# Substitutions in a minibinder against a DinB-like protein

The target was a DinB-like domain-containing protein from Chitinophagaceae.

Target sequence: MKTEVISIIETELIQTFDELFKWFNIDRELLNYAPSNKGWSIRKILEHISLTNHYLLMLISKGTRKALEKSRKEDYAERLVDYDLDWQRMKIIGQHNSFVWNRPGHMEPRGKRHVADIRQELESQLQQCRILLQKMPHGEGALYKIMMSVNNLGKIDVYHHIYFLVQHAKRHITQMEGVEFEFNLGV

Starting binder: MTVEIYDDSGRRLFRARAYDPRTRRPIPGPVRRIRVSSDPDDVEAAIESVIDEFEARGYDFSLEFPW

Folding the sequences together gives this model.
Amino acid sequence: MKTEVISIIETELIQTFDELFKWFNIDRELLNYAPSNKGWSIRKILEHISLTNHYLLMLISKGTRKALEKSRKEDYAERLVDYDLDWQRMKIIGQHNSFVWNRPGHMEPRGKRHVADIRQELESQLQQCRILLQKMPHGEGALYKIMMSVNNLGKIDVYHHIYFLVQHAKRHITQMEGVEFEFNLGV
Amino acid sequence: MTVEIYDDSGRRLFRARAYDPRTRRPIPGPVRRIRVSSDPDDVEAAIESVIDEFEARGYDFSLEFPW
């Protein structure tokens, strides 16, 4: 396993969440601004990120437990000598508008959560991701895979799921930057 | 085979679809619908139970989140 994989995931995780937290300091008018394309306000985007992370973390937590169980039953070091994360496929997820994201209509954020509660949830989610990474320091996260239906990713391991969570947030940060840009042009 | 989890108000919280890993085709069967309390622990336990069932049967699966 390449020694940089886990540290790169954690660095990008921390950097991405630090960027997310800045969006909670914007004026209420910008936070609630409805963009002209009938898209989500920044408030709704932040709510969507926390909701997506909630369900991703259920899968990641389960995957971590399963990966740790497998790591105690197998000698996996030789199989992971050349292990690396599929950085390019995963980074496409983080690019806003790089592909069509299909979601069911009932999955739309309602915009009814208190902003402070969303922020507190995101803080907890960051710590959960970091704790789960710390439990898998030797490549354990490569031992268990779950199907991911987004962008034909297929069955991906626990490290890829954590990185997916990071890239999903980055995609939406770019979306929020677009909403802010529009707001500043029309005001 | 498809499993759907609903809350007390009838809102769908989760859908899992099972596939044959060799043929890549859906596992045949009716849609199973499970109703759970709105307690987050009960929701998470139900989702985990569905995933565990599919794994025990050797199925591939896809997950649809409620967002």

All structures and outcomes here were computed by structure prediction, and none was measured in an experiment.

## The binder's loops and C-terminal tail

The first candidate combined A45D, D52I and W67Q. In the binder's helix, A45 had no stable partner, while D52 formed salt bridges with target K62 and K66. The terminal W67 rested against target T52 and Y55.

Predicted binding with these substitutions worsened, so the starting design remained the parent, the best design so far. The candidate could not be placed reliably on the target. Losing the charge pairs or the aromatic ring may have been responsible.

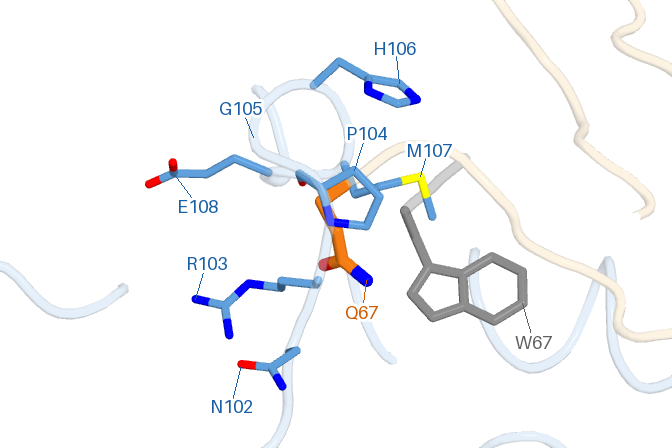
W67Q overlaid on the parent's pose near target N102 through E108, with the old side chain gray, the new one orange and target residues blue. In every panel, a dashed line is a polar contact in that particular model; the text follows the consensus of the predictions, so the two can differ.

The second candidate carried two loop substitutions, L13P and R24G. Binder L13 had grazed target Y55, and R24 had made no lasting contact.

The pair could be thought of as an upgrade to predicted binding, and this candidate became the parent. P13 only brushed target H106 and G24 found no partner, but the binder shifted. Its I5 gained a backbone hydrogen bond to target H106, its D7 packed against that histidine, and its F14 met target Y55, which W67 left. Proline restricts a backbone and glycine loosens it, so either may have acted through loop shape.

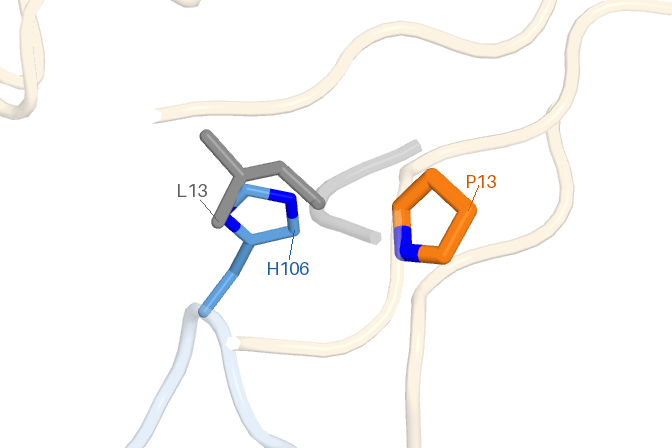
L13P beside target H106, with the earlier binder overlaid on the new pose.

Next came R12L, P21R and E44Y. Binder R12 had skimmed the target loop from N102 to H106, and P21 had no regular partner. Helix residue E44 had hydrogen-bonded to target H54 and lain against M58.

Introduced into the binder, these substitutions compromised predicted affinity and were dropped. L12 packed against target P104, R21 grazed target K155, and Y44 covered target H54, Y55 and M58. However, target H54 lost its hydrogen bonds with binder positions 40 and 44, and binder I5 and D7 left target H106. The added packing apparently did not make up for the disturbance.

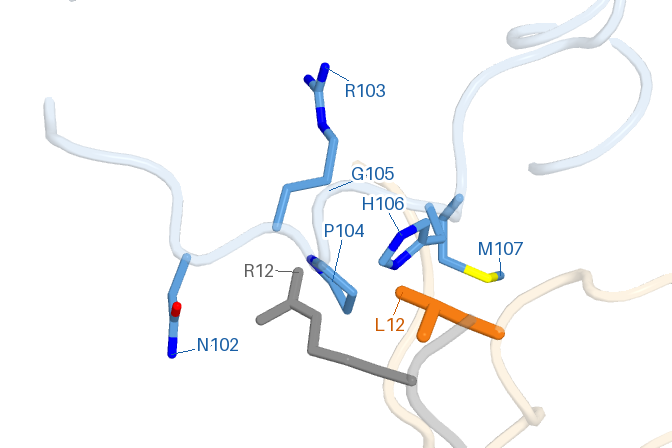
R12L alongside target residues N102 through M107.

The fourth candidate paired R12V with W67Q. Binder R12 had only light contact with the target loop, whereas W67 now sat among target T52, W101, V150, F164 and H168.

When the pair was modeled, the complex was greatly destabilized, and the parent was kept. No dependable pose emerged. Glutamine probably could not fill the largely hydrophobic site occupied by tryptophan, although R12V may also have contributed.

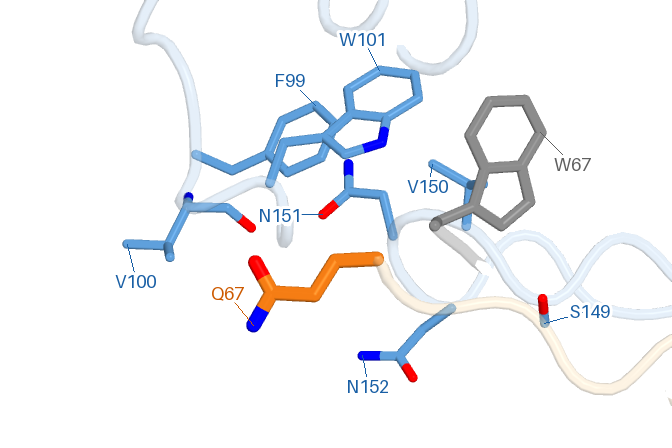
W67Q overlaid on the parent's pose, near target W101, V150 and their neighbors.

D7T, P13F and F65V followed. Binder D7 had packed against target H106, which P13 brushed, and binder F65 had lain across target Y55, L56, L59 and M107.

For this candidate, predicted affinity fell relative to the parent, which was retained. F13 reached target Y55 and H106, and binder W67 added target M148. T7, however, had no steady partner, V65 kept only target L59, and binder I5 and P40 lost their backbone hydrogen bonds. Valine was plausibly too small to span the patch that phenylalanine had covered.

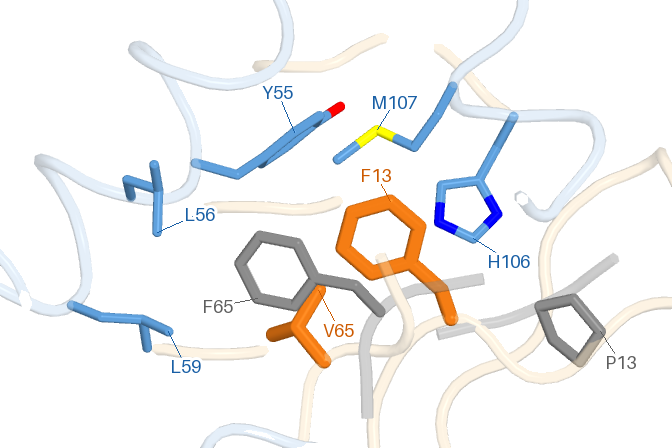
F65V and P13F with target Y55, L56, L59, H106 and M107.

Three substitutions were then made to the binder: R11H, F14H and W67D. R11 had hydrogen-bonded to the backbone of target G105, despite lying near the similarly charged target R110. Strand residue F14 had touched target Y55, H106 and M107, and W67 had occupied its site by target W101.

The outcome for predicted binding was a decline, and none was kept. Without a trustworthy pose, new contacts could not be read. Putting a charged aspartate among hydrophobic groups was one likely cost, since burying a charge strips away its water.

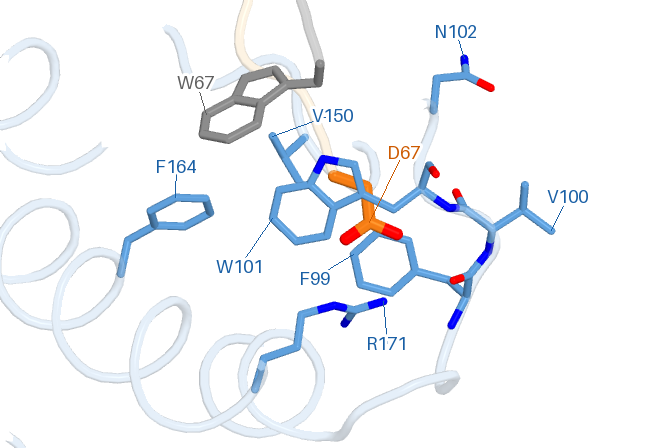
W67D overlaid on the parent's pose, near target W101, V150, F164 and R171.

The seventh candidate combined R12L, P13H and D41Q. All three original residues had made only glancing contacts: R12 with the target loop, P13 with target H106, and helix residue D41 with target H54.

Predicted binding with this set held about level, and the parent stayed. In a shifted pose, L12 packed against target M107, H13 hydrogen-bonded to target Y55, and the binder helix gained contacts with target K62, K66 and Y144. Binder I5 and D7 left target H106, and binder F14 left target Y55, which suggested that those contacts were replaceable.

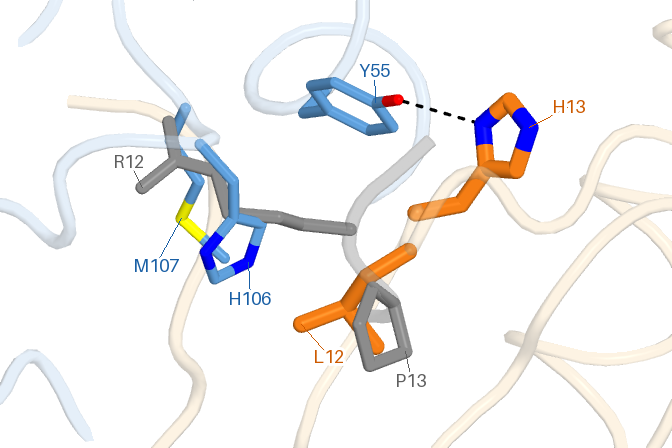
R12L and P13H near target Y55, H106 and M107, with the parent overlaid on the new pose.

## The strand leading into the tail

L63I and F65P were tried together. Both original binder residues had touched target L59, with F65 also covering target Y55, L56 and M107.

The pair amounted to a downgrade in predicted binding and was discarded. I63 still met target L59, but P65 merely grazed target P104. The binder moved, bringing its P66 against target Y55. As with valine, losing the broad ring at position 65 was a plausible cause, though it was not tested alone.

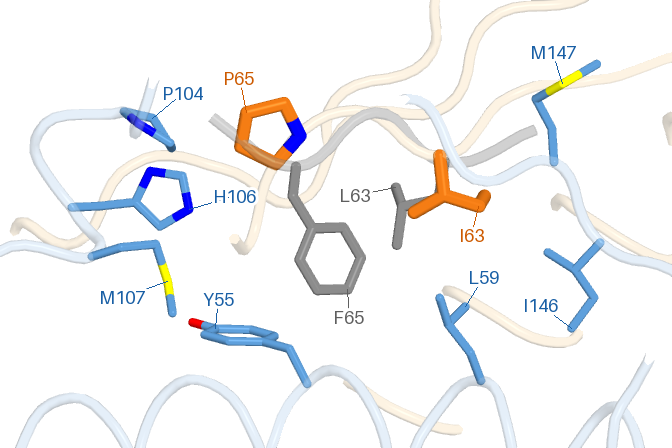
F65P and L63I with target Y55, L59, P104 and nearby residues.

The ninth candidate carried P13S and S62Y. Binder P13 had lightly touched target H106, and S62 had rested on target M147.

Once in the binder, these substitutions gave a weaker predicted affinity, leaving the parent in place. S13 hydrogen-bonded to target H106, and Y62 stayed on target M147 without adding a partner. Binder I5 and D7 again left target H106, and binder F14 left target Y55. The seventh candidate had tolerated those losses, so the contacts did not clearly explain this result.

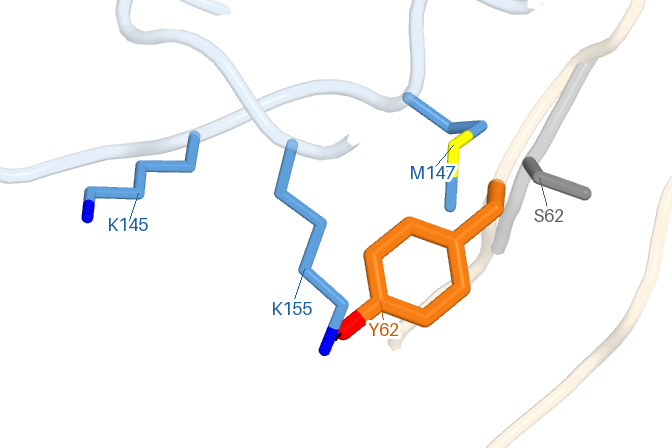
S62Y beside target K145, M147 and K155.

## The helix and its neighbors

The tenth candidate combined P40D, E55L and S62D. In the binder helix, P40 had touched target L51 and H54, with a backbone hydrogen bond to the latter. Binder E55 had formed salt bridges with target K62 and K66 and a hydrogen bond with Y144. Binder S62 had lain against target M147.

When these were modeled, the complex was greatly stabilized, and all three passed into the new parent. D40 formed a salt bridge with target R110, which also gained a backbone hydrogen bond from binder S38. L55 packed against target K62, K66 and Y144, while D62 stayed on target M147.

Lysine carries its charge at the end of a long hydrocarbon stem, so two lysines and a tyrosine could plausibly offer leucine a good nonpolar surface. The new charge pair may have helped too, but the individual contributions were not separated.

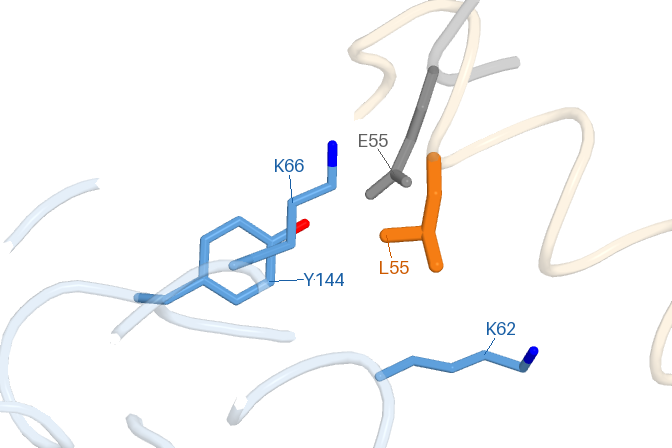
E55L with target K62, K66 and Y144.

E48I, F65L and W67Q came next. Binder E48 had packed against target M58 and formed a salt bridge with K62, and binder F65 had rested on target Y55. Binder W67 had been surrounded by target T52, Y55, L56, W101, M148, V150 and F164, with backbone hydrogen bonds to H48 and H168.

For this candidate, computed affinity fell far below that of the parent, which stood. As with every replacement of W67, no reliable pose was found. That pattern suggested an anchoring role for tryptophan, although other substitutions always accompanied its removal.

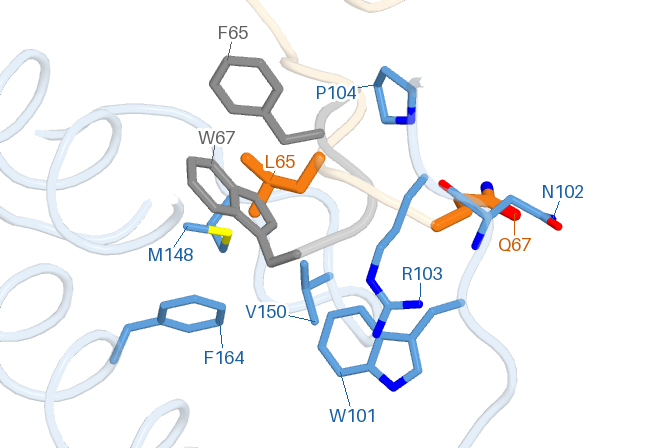
W67Q and F65L overlaid on the parent's pose, near target W101, P104, M148, V150 and F164.

The binder was then given I47K, D52Y and D60W. I47 had packed against target Y55, while D52 and strand residue D60 had formed salt bridges with target K62 and K155, respectively.

The result for modeled binding was a steep decline, and the set was abandoned. The binder's placement was too uncertain to interpret. Putting a charge on a packing surface while removing the acidic partners of target lysines probably spoiled the chemical match.

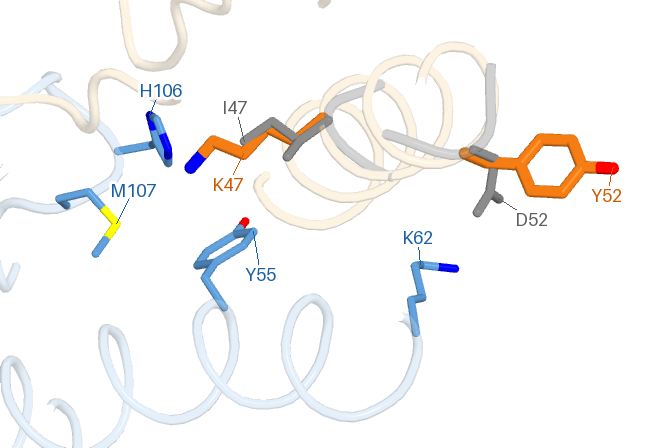
D52Y and I47K overlaid on the parent's pose, with target Y55, K62, H106 and M107.

Another candidate paired D52Q with L55D. Binder D52 had been charge-paired with target K62, and binder L55 had lain against target K62, K66 and Y144.

Predicted binding with the pair worsened sharply, so neither was kept. In the shifted pose, Q52 had no stable contact, and D55 formed a salt bridge with target R65. That bridge apparently could not replace the leucine's packing and the earlier charge pair.

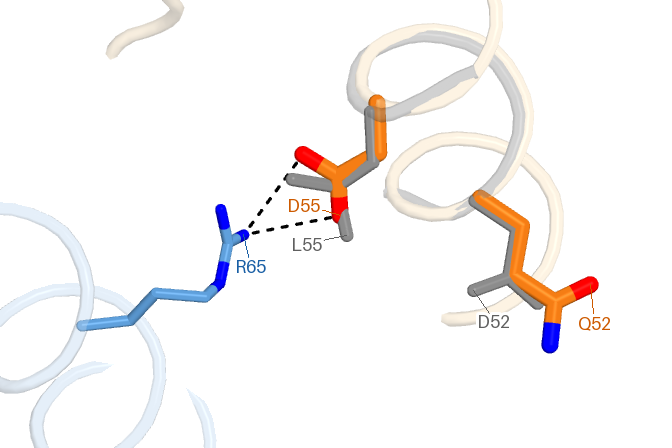
L55D and D52Q near target R65, with the parent overlaid on the new pose.

The next candidate carried F14Y, L55K and F61Y. Binder F14 had only brushed target P104 and H106, L55 had occupied the patch by target Y144, and F61 had packed against target L59 and I146.

This set proved a large downgrade to predicted binding, and the parent remained. The pose changed, with Y14 hydrogen-bonding to target H106, Y61 making a backbone hydrogen bond to target K62, and K55 lacking any steady partner. Repulsion from target K62 and K66 may have displaced the new lysine, though losing the hydrophobic contacts of binder F61 could also have mattered.

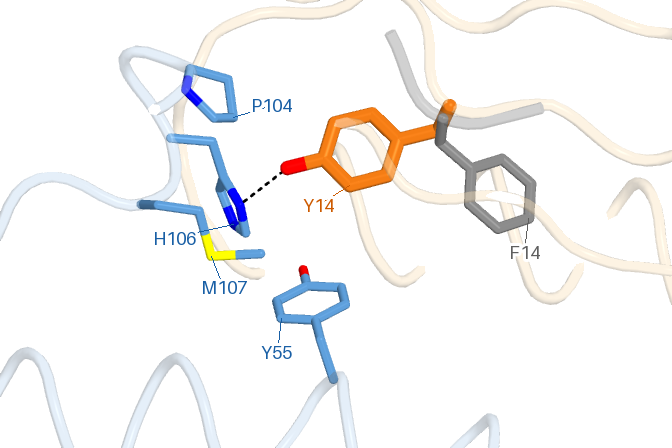
F14Y near target Y55, P104, H106 and M107, with the parent overlaid on the new pose.

R12M and E48D were also tried together. In this parent, R12 had packed against target N102 and P104 and shared a backbone-to-backbone hydrogen bond with G105. Binder E48 had touched target M58 and K62, forming a salt bridge with the lysine.

Introduced into the binder, the pair lowered predicted affinity and was not carried forward. M12 only grazed target H106. D48 kept the salt bridge and its contact with target M58, but no longer packed against target K62. Binder R11, S38 and D62 also lost contacts. Either a looser hold on the target loop or the shorter acid could have explained the decline.

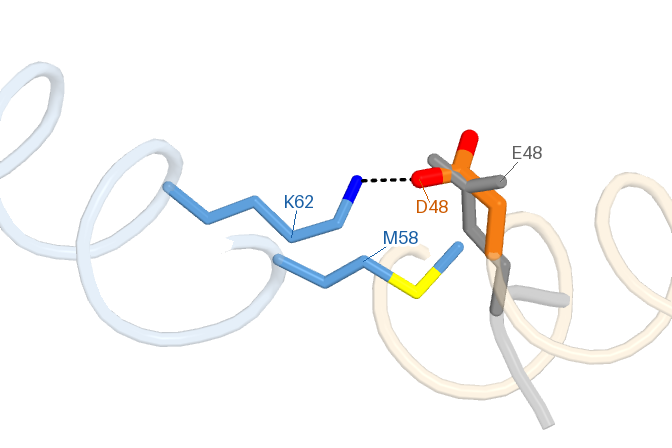
E48D with target M58 and K62.

## What this target wants from a binder

The best design overall was the tenth candidate, which carried L13P, R24G, P40D, E55L and S62D. It was predicted to bind far better than the start, with a confidently modeled interface.

Final binder: MTVEIYDDSGRRPFRARAYDPRTGRPIPGPVRRIRVSSDDDDVEAAIESVIDEFLARGYDFDLEFPW

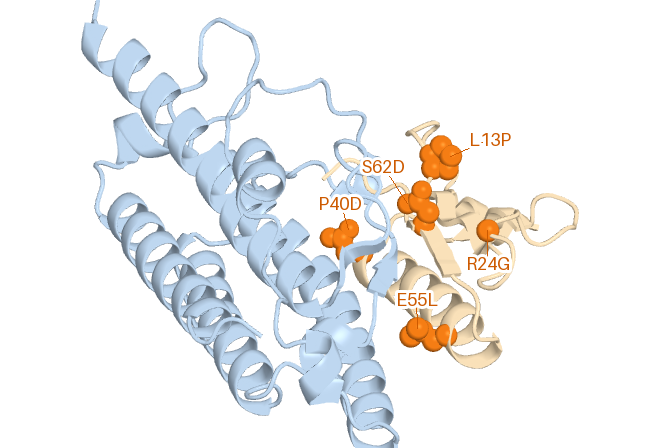
The whole final complex, with the target pale blue, the binder pale orange and side chains that differ from the start as orange spheres.

The predictions favored an aromatic tail, with binder W67 in the site lined by target W101, V150 and F164, and binder F65 on target Y55. Hydrophobic binder residues I47, F61 and L63 extended this surface over target Y55 and L59. At binder position 55, the favored design placed leucine against target K62, K66 and Y144.

Around that packing, the predictions favored acids facing the target's positive charges: binder D40 with target R110, binder E48 and D52 with target K62, and binder D60 with target K155. They also favored keeping binder R12 along the target's N102 to G105 loop, together with the binder's P13 and G24.

The changes to avoid, by these predictions, were polar replacements for W67, smaller residues at 65, a charge at 47 or 55, and loss of the acid at 52. Because every candidate carried several substitutions, each of these preferences remained an inference.